# Mutating a nanobody against a DUF1840 protein

The target is a DUF1840 domain-containing protein from Thiomicrospira.

Target sequence: MIRFKTKNHADVVMHDGIAQTLIKKMGASGTIPSALDHGMLVEAIEKLSKAAQQPSAQATPQQEAVNLSQRAQPLLELLEAARDNNESVMWQKTNSF

Starting nanobody, numbered sequentially along the chain: EVQLVESGGGLVQAGGSLRLFCAASGFTDDDYFTAWLRQAPGKRREWVALITSDGDTSYADSVKDRFTISRDNAKNTVSLQMNSLKPEDTAIYFCARFEFDGSTLWGQGTQVTVSS

Here is the predicted structure of the unmutated complex.
């Protein structure tokens, strides 16, 4: 599981594979742990929103049918909260469940 | 207020090693991430390595197995050991600290130059 955190929003937790996909769609490298500075959030939100609105060429038969728009929505809300508060976003693997 | 200061940069021949240091003046026990990024001339700033307060690490593919990030909590420093340096590692290296209070701190950068 991957946990995304910012100061003024509840944590968002998701499975590693979905998290890596969404992180790459934000324009980040897909590495875990990692972070975005508040100055990077406008572009990250734009890229993720665009990717979530288009049919994904990355939907594969080996993965669950990922509705990218539905899976992205909690993360988009966290990123938007961080942007609106000029705060960073961080994510890491979680071993505490 | 916390300040970050990088050191350890310099000129080195290809195949050589350098160790960079990032010192913070802050003395909190809060969770935070420390990262190294670099910017080569005419290129965008790229992510290099990151370490969490728990000691989890991540690396860019281009530096994996050559660079090692580590923390010394007693000295409140993070270091980047850079081995097997290549000319393409030439850049200004920046440390950044991402604190869970939402703030990000940046150092001023240290130059690393790798000559053939």

All structures and effects described here are computed predictions of the binding interface, not measurements.

## 1. What do L50I, D56L and S58A do?

All three sit in the binder's CDR2, against target P33. L50 also touches target S34, and S58 hydrogen-bonds to the proline's backbone. The combination is predicted to weaken binding greatly, and the nanobody has no reliable placement. Alanine lacks serine's hydroxyl, so losing that bond may contribute, though no mutation is isolated.

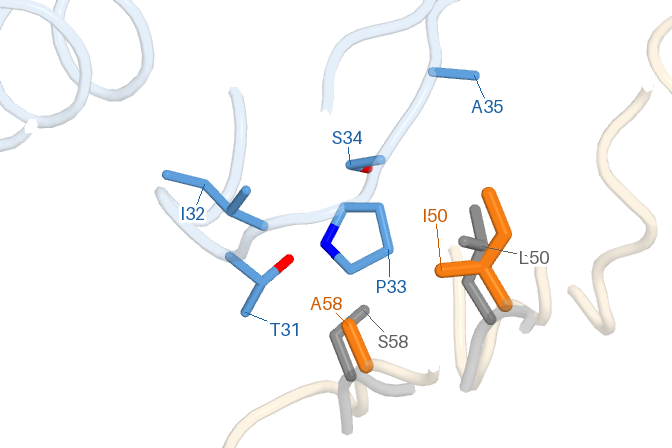
L50I and S58A near target P33 and S34, with old side chains gray, new ones orange and target residues blue. Here and below, any dashes link polar atoms that lie close in one sampled model; the text counts only contacts that most of the models share.

## 2. How do L50F, F100V and S103R fare?

Binder L50 rests on target P33 and S34. In CDR3, F100 lies against target M90, and S103 grazes target S88. This variant is a poorer predicted binder. F50 keeps leucine's contacts and adds target A35, but V100 only brushes target K7 and M90, and R103 remains marginal. Valine may be too short to cover the methionine as a ring does.

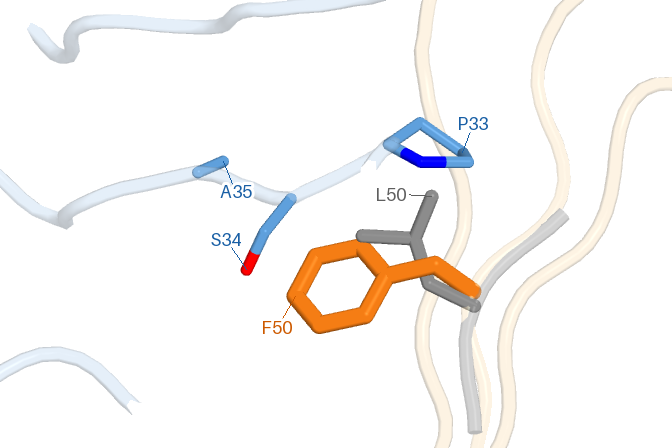
L50F beside target P33, S34 and A35.

## 3. What follows from F33Y and S53D?

In CDR1, binder F33 touches target P33, S34, M90, W91 and Q92, while S53 in CDR2 has no lasting contact. The pair is predicted to strengthen binding and enters the parent sequence.

Y33 has a narrower footprint, resting on target M90 and hydrogen-bonding to Q92, while D53 stays clear. In the binder's framework, R44 gains a salt bridge with target E43, and W106 a hydrogen bond to target D37. Tyrosine plausibly suits a spot where a nonpolar methionine adjoins a polar glutamine, but its share of the gain is unknown.

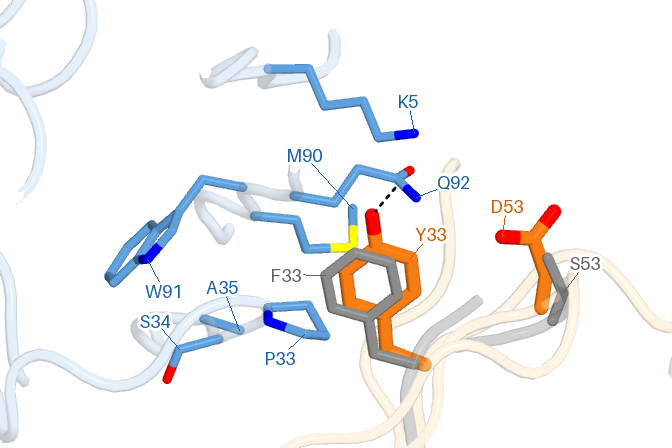
F33Y and S53D, with target residues including M90, W91 and Q92.

## 4. What is the effect of L50F, F98I and F100E?

Binder L50 meets target P33 and S34. In CDR3, F98 covers target A35, D37 and M90, and F100 covers K5 and M90. The set is computed to be strongly unfavorable, with no dependable docked structure. L50F still allowed docking in trial 2, so suspicion falls on removing both rings from around the methionine and putting a charge in place of one.

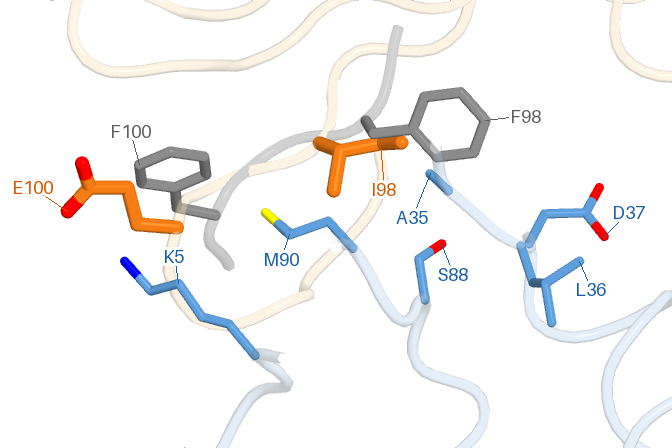
F98I and F100E near target K5, A35, D37 and M90.

## 5. What about D54L, S58I and F98L?

Binder D54 in CDR2 skims target Q92, S58 bonds to the backbone of target P33, and F98 lies over target A35, D37 and M90. These mutations are expected to hurt badly, and the complex becomes uncertain. Isoleucine cannot make serine's hydrogen bond, and leucine lacks phenylalanine's broad, flat face. Either could matter.

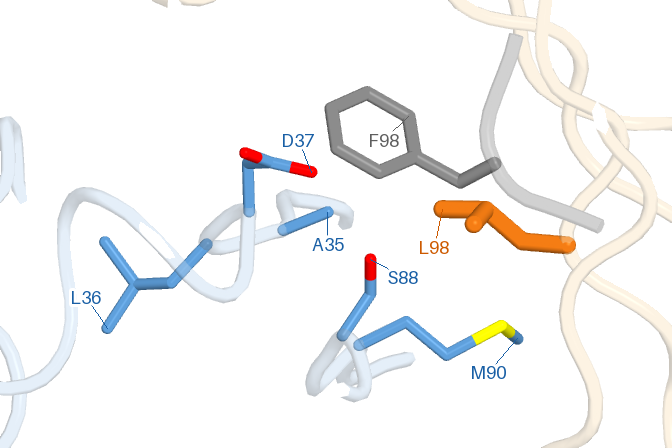
F98L beside target A35, D37 and M90.

## 6. Where do L50Y, F98K and G102H lead?

Binder L50 touches target P33 and S34, and F98 touches A35, D37 and M90. The backbone of G102, in CDR3, hydrogen-bonds with target S88. The result is a far poorer predicted binder with no settled position. Lysine might seem a partner for target D37, but it puts a charge on an otherwise largely nonpolar patch. Added bulk at binder positions 50 and 102 may also cost something.

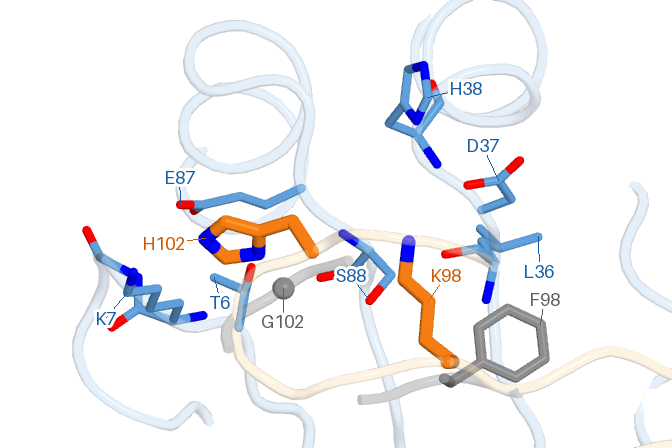
G102H and F98K, with the variant laid onto the earlier design's pose, near target D37, E87 and S88.

## 7. What does T104L do by itself?

Binder T104, in CDR3, sits against target D37 and hydrogen-bonds to it. This single mutation is predicted to weaken binding severely, leaving no trustworthy arrangement of the chains. Threonine offers the aspartate a small side chain with a hydroxyl donor. Leucine is larger and wholly nonpolar, so it probably crowds the carboxylate while depriving it of a partner.

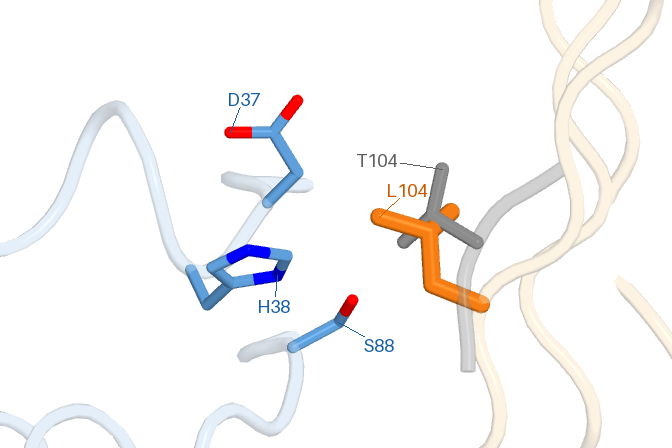
T104L beside target D37, H38 and S88.

## 8. How do L50F, D56E and Y59D play out?

Within the binder's CDR2, L50 contacts target P33 and S34, D56 contacts P33, and Y59 lightly touches target T31. The trio is computed to be very unfavorable, and docking becomes unreliable. The old contacts do not explain so large an effect. Replacing tyrosine with a small acid might unsettle CDR2, and L50F may add to the cost.

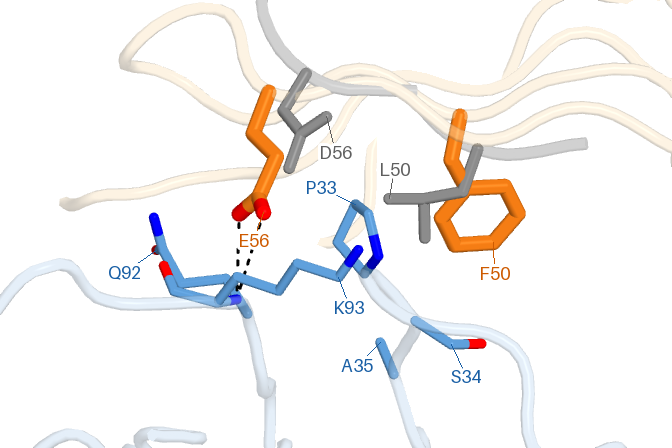
L50F and D56E near target P33, S34 and Q92.

## 9. Does D29S matter?

Binder D29 lies in CDR1 and makes no persistent contact with the target. The mutation is expected to help, and the parent sequence takes it up. The new serine also stays off the target, but binder D54 gains a hydrogen bond to target Q92. The effect is presumably indirect, perhaps through loop shape or the removal of a charge from an acidic stretch.

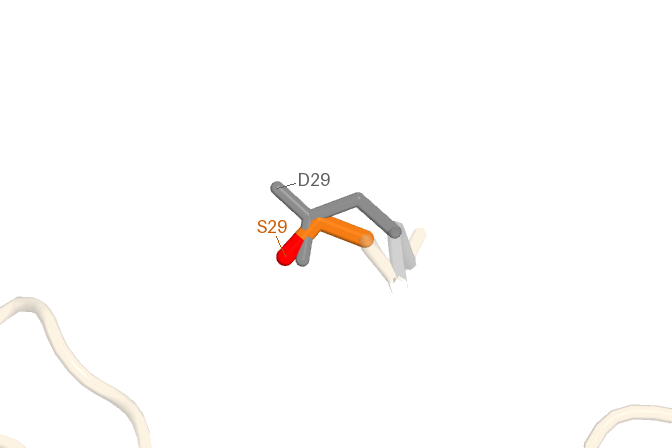
D29S, with no target residue close enough to be drawn.

## 10. What comes of T52V, T57I and G102L?

In the binder's CDR2, T52 touches target P33 and Q92, and T57 brushes I32 and P33. G102 bonds through its backbone to target S88. Binding is predicted to weaken sharply, and no credible complex emerges. Both threonines lose their hydroxyls, and leucine adds bulk and limits backbone freedom at position 102. Their effects cannot be separated.

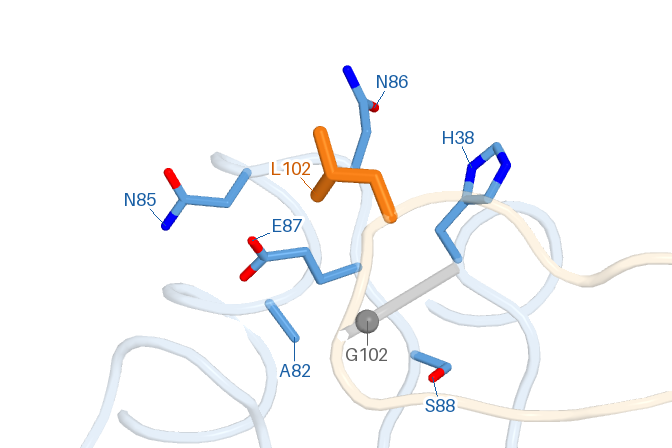
G102L, with the variant laid onto the earlier design's pose, near target N86, E87 and S88.

## 11. What does D56E do alone?

Binder D56 rests against target P33, and glutamate extends the same charge by one carbon. Predicted binding is essentially unchanged, so the parent sequence keeps D56. E56 retains the proline contact and reaches target Q92 with a hydrogen bond. That bond may add little because the glutamine already has partners in binder Y33 and D54.

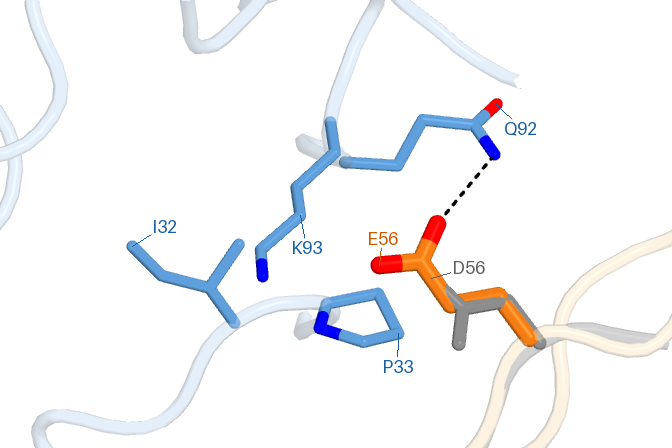
D56E near target P33, Q92 and K93.

## 12. How does the binder respond to Y33L, T57S and S103D?

Binder Y33 lies on target M90 and bonds to Q92. T57 only skims target I32 and P33, and S103 skims S88. The variant is a much poorer predicted binder, without a well-defined placement. Y33L is the likeliest cause, since it removes both ring and hydroxyl from a substantial contact, although the new acid at 103 could contribute.

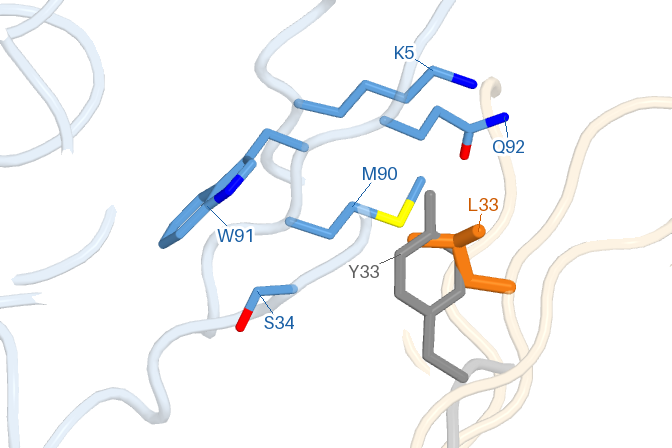
Y33L beside target K5, M90 and Q92.

## 13. What happens with Y33G, S58G and Y59F?

Binder Y33 engages target M90 and Q92, S58 bonds to the backbone of target P33, and Y59 grazes target T31. Together the mutations are expected to hurt greatly, and the binding position is left in doubt. The glycines remove hydrogen-bonding side chains from separate parts of the interface and may also loosen the binder's backbone.

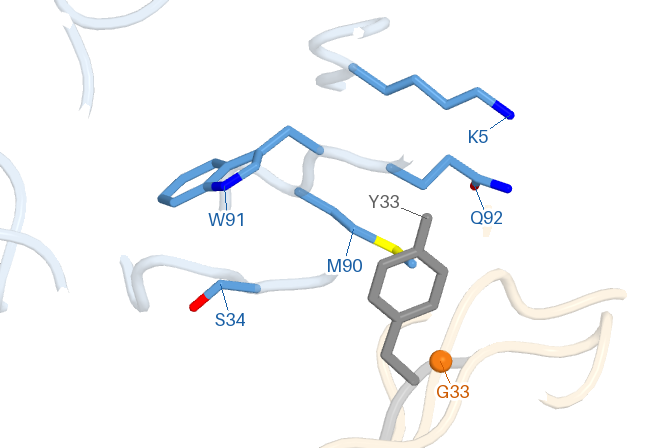
Y33G near target M90, W91 and Q92.

## 14. What do D31N, D54E and E99M bring?

Binder D31 in CDR1 has no regular target contact, D54 hydrogen-bonds to target Q92, and E99 in CDR3 brushes target S88 and M90. The set is computed to be favorable, and all three join the parent sequence.

E54 keeps the bond to Q92, N31 stays away, and M99 touches as lightly as glutamate did. The contacts therefore leave the gain unexplained, though shedding two negative charges may play a part.

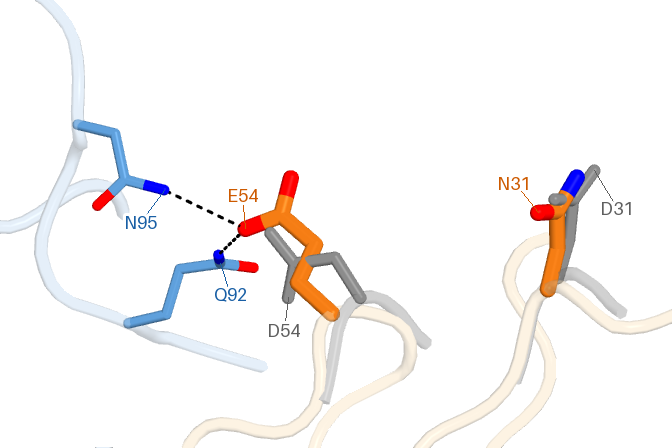
D54E and D31N, with target Q92 and N95.

## 15. What is the result of Y59N, F98L and G102F?

Binder Y59 lightly meets target T31, F98 covers target A35, L36, D37 and M90, and G102 makes backbone bonds with target S88. The combination is predicted to weaken binding markedly.

The nanobody docks in a shifted position. F102 keeps the S88 bonds and spreads over target K5, T6, K7, S88 and M90, but L98 only grazes its patch, and N59 brushes target S29. Binder Y33 and L50 now touch target A35, and S58 touches T31. Meanwhile Y33 loses its bond to target Q92, L50 leaves P33, and framework W47 leaves A35. The new contacts apparently fail to repay the loss of the earlier fit.

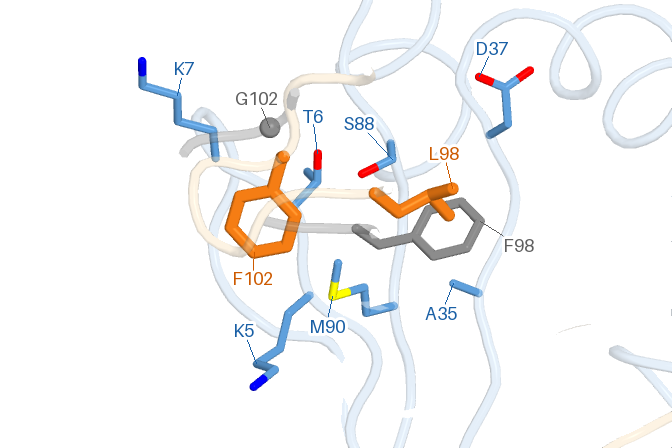
G102F and F98L near target K5, K7, S88 and M90.

## 16. What does D56E do in this parent sequence?

Binder D56 now makes only faint contact with target P33. Lengthening it is computed to be about neutral, and it is not kept. E56 sits more fully against the proline, without the Q92 bond seen in trial 11. This position seems to accept either acid.

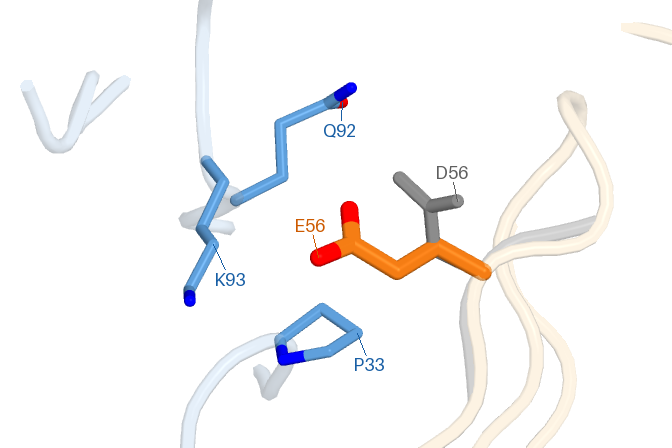
D56E beside target P33, Q92 and K93.

## 17. How do T34A, D56E and T57D act together?

Binder T34 in CDR1 has no sustained target contact. D56 skims target P33, and T57 skims I32 and P33. This variant is a better predicted binder and becomes the parent sequence.

A34 stays off the target, E56 leans on P33, and D57 just brushes it. Since D56E alone is neutral, the gain probably needs T34A, T57D or both. The contacts do not show why.

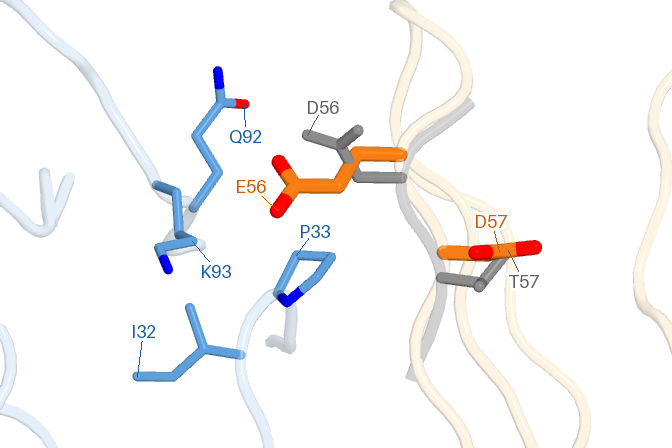
D56E and T57D near target I32, P33 and Q92.

## 18. What do Y33F, L50I and F98N change?

Binder Y33 touches target K5, M90 and Q92, hydrogen-bonding to the glutamine. L50 meets target P33 and S34, and F98 covers A35, L36, D37 and M90. The set is computed to be highly unfavorable, with no convincing docked structure. The starting nanobody docks with F33, so that reversion is unlikely to be the whole cause. Small, polar asparagine is a poor stand-in for F98, and isoleucine's different branching may also interfere.

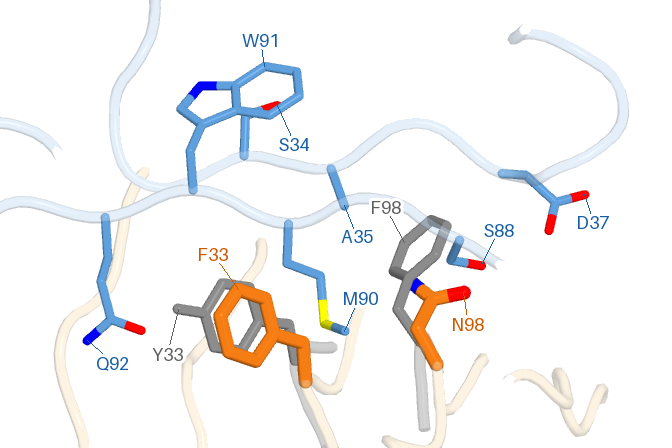
Y33F and F98N near target A35, D37, M90 and Q92.

## Which design is best overall?

The parent sequence from trial 17 is a far better predicted binder than the start, and its modelled interface is confident. It carries D29S, D31N, F33Y, T34A, S53D, D54E, D56E, T57D and E99M.

Final sequence: EVQLVESGGGLVQAGGSLRLFCAASGFTSDNYYAAWLRQAPGKRREWVALITDEGEDSYADSVKDRFTISRDNAKNTVSLQMNSLKPEDTAIYFCARFMFDGSTLWGQGTQVTVSS

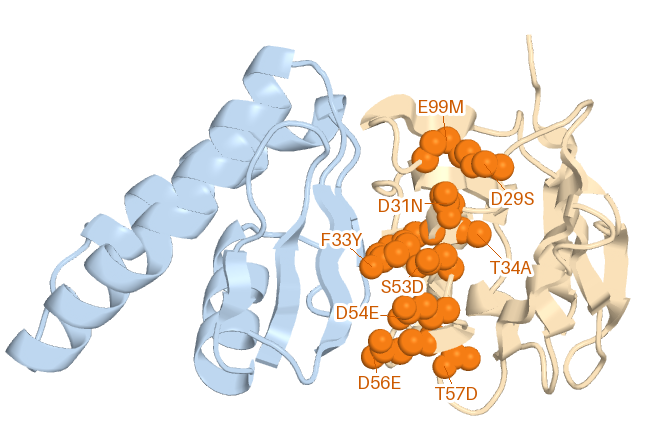
The whole final complex, with the target pale blue, the binder pale orange and side chains that differ from the start as orange spheres.

## What does this target want from a binder?

The predictions favor aromatic rings around target M90, supplied by binder Y33, F98 and F100. Y33 also hydrogen-bonds to target Q92, as does an acid at binder position 54. Target D37 appears to want hydrogen-bond donors, here binder T104 and W106, and T104L is the only mutation shown to be costly on its own.

At target P33, the favored arrangement is binder L50 and T52 for close contact, S58 for the backbone bond, and either acid at 56. The backbones of binder D101 and G102 bond to target K7 and S88. The framework contributes too: W47 rests on target S29, A35 and M40, and R44 pairs with target E43.

The predictions argue against a bulky nonpolar residue at 104, removing the rings at 33, 98 or 100, and replacing L50, S58 or G102, though all but the first rest on combined mutations. They favor keeping this core and varying its surroundings, where even a residue that does not touch the target can improve predicted binding.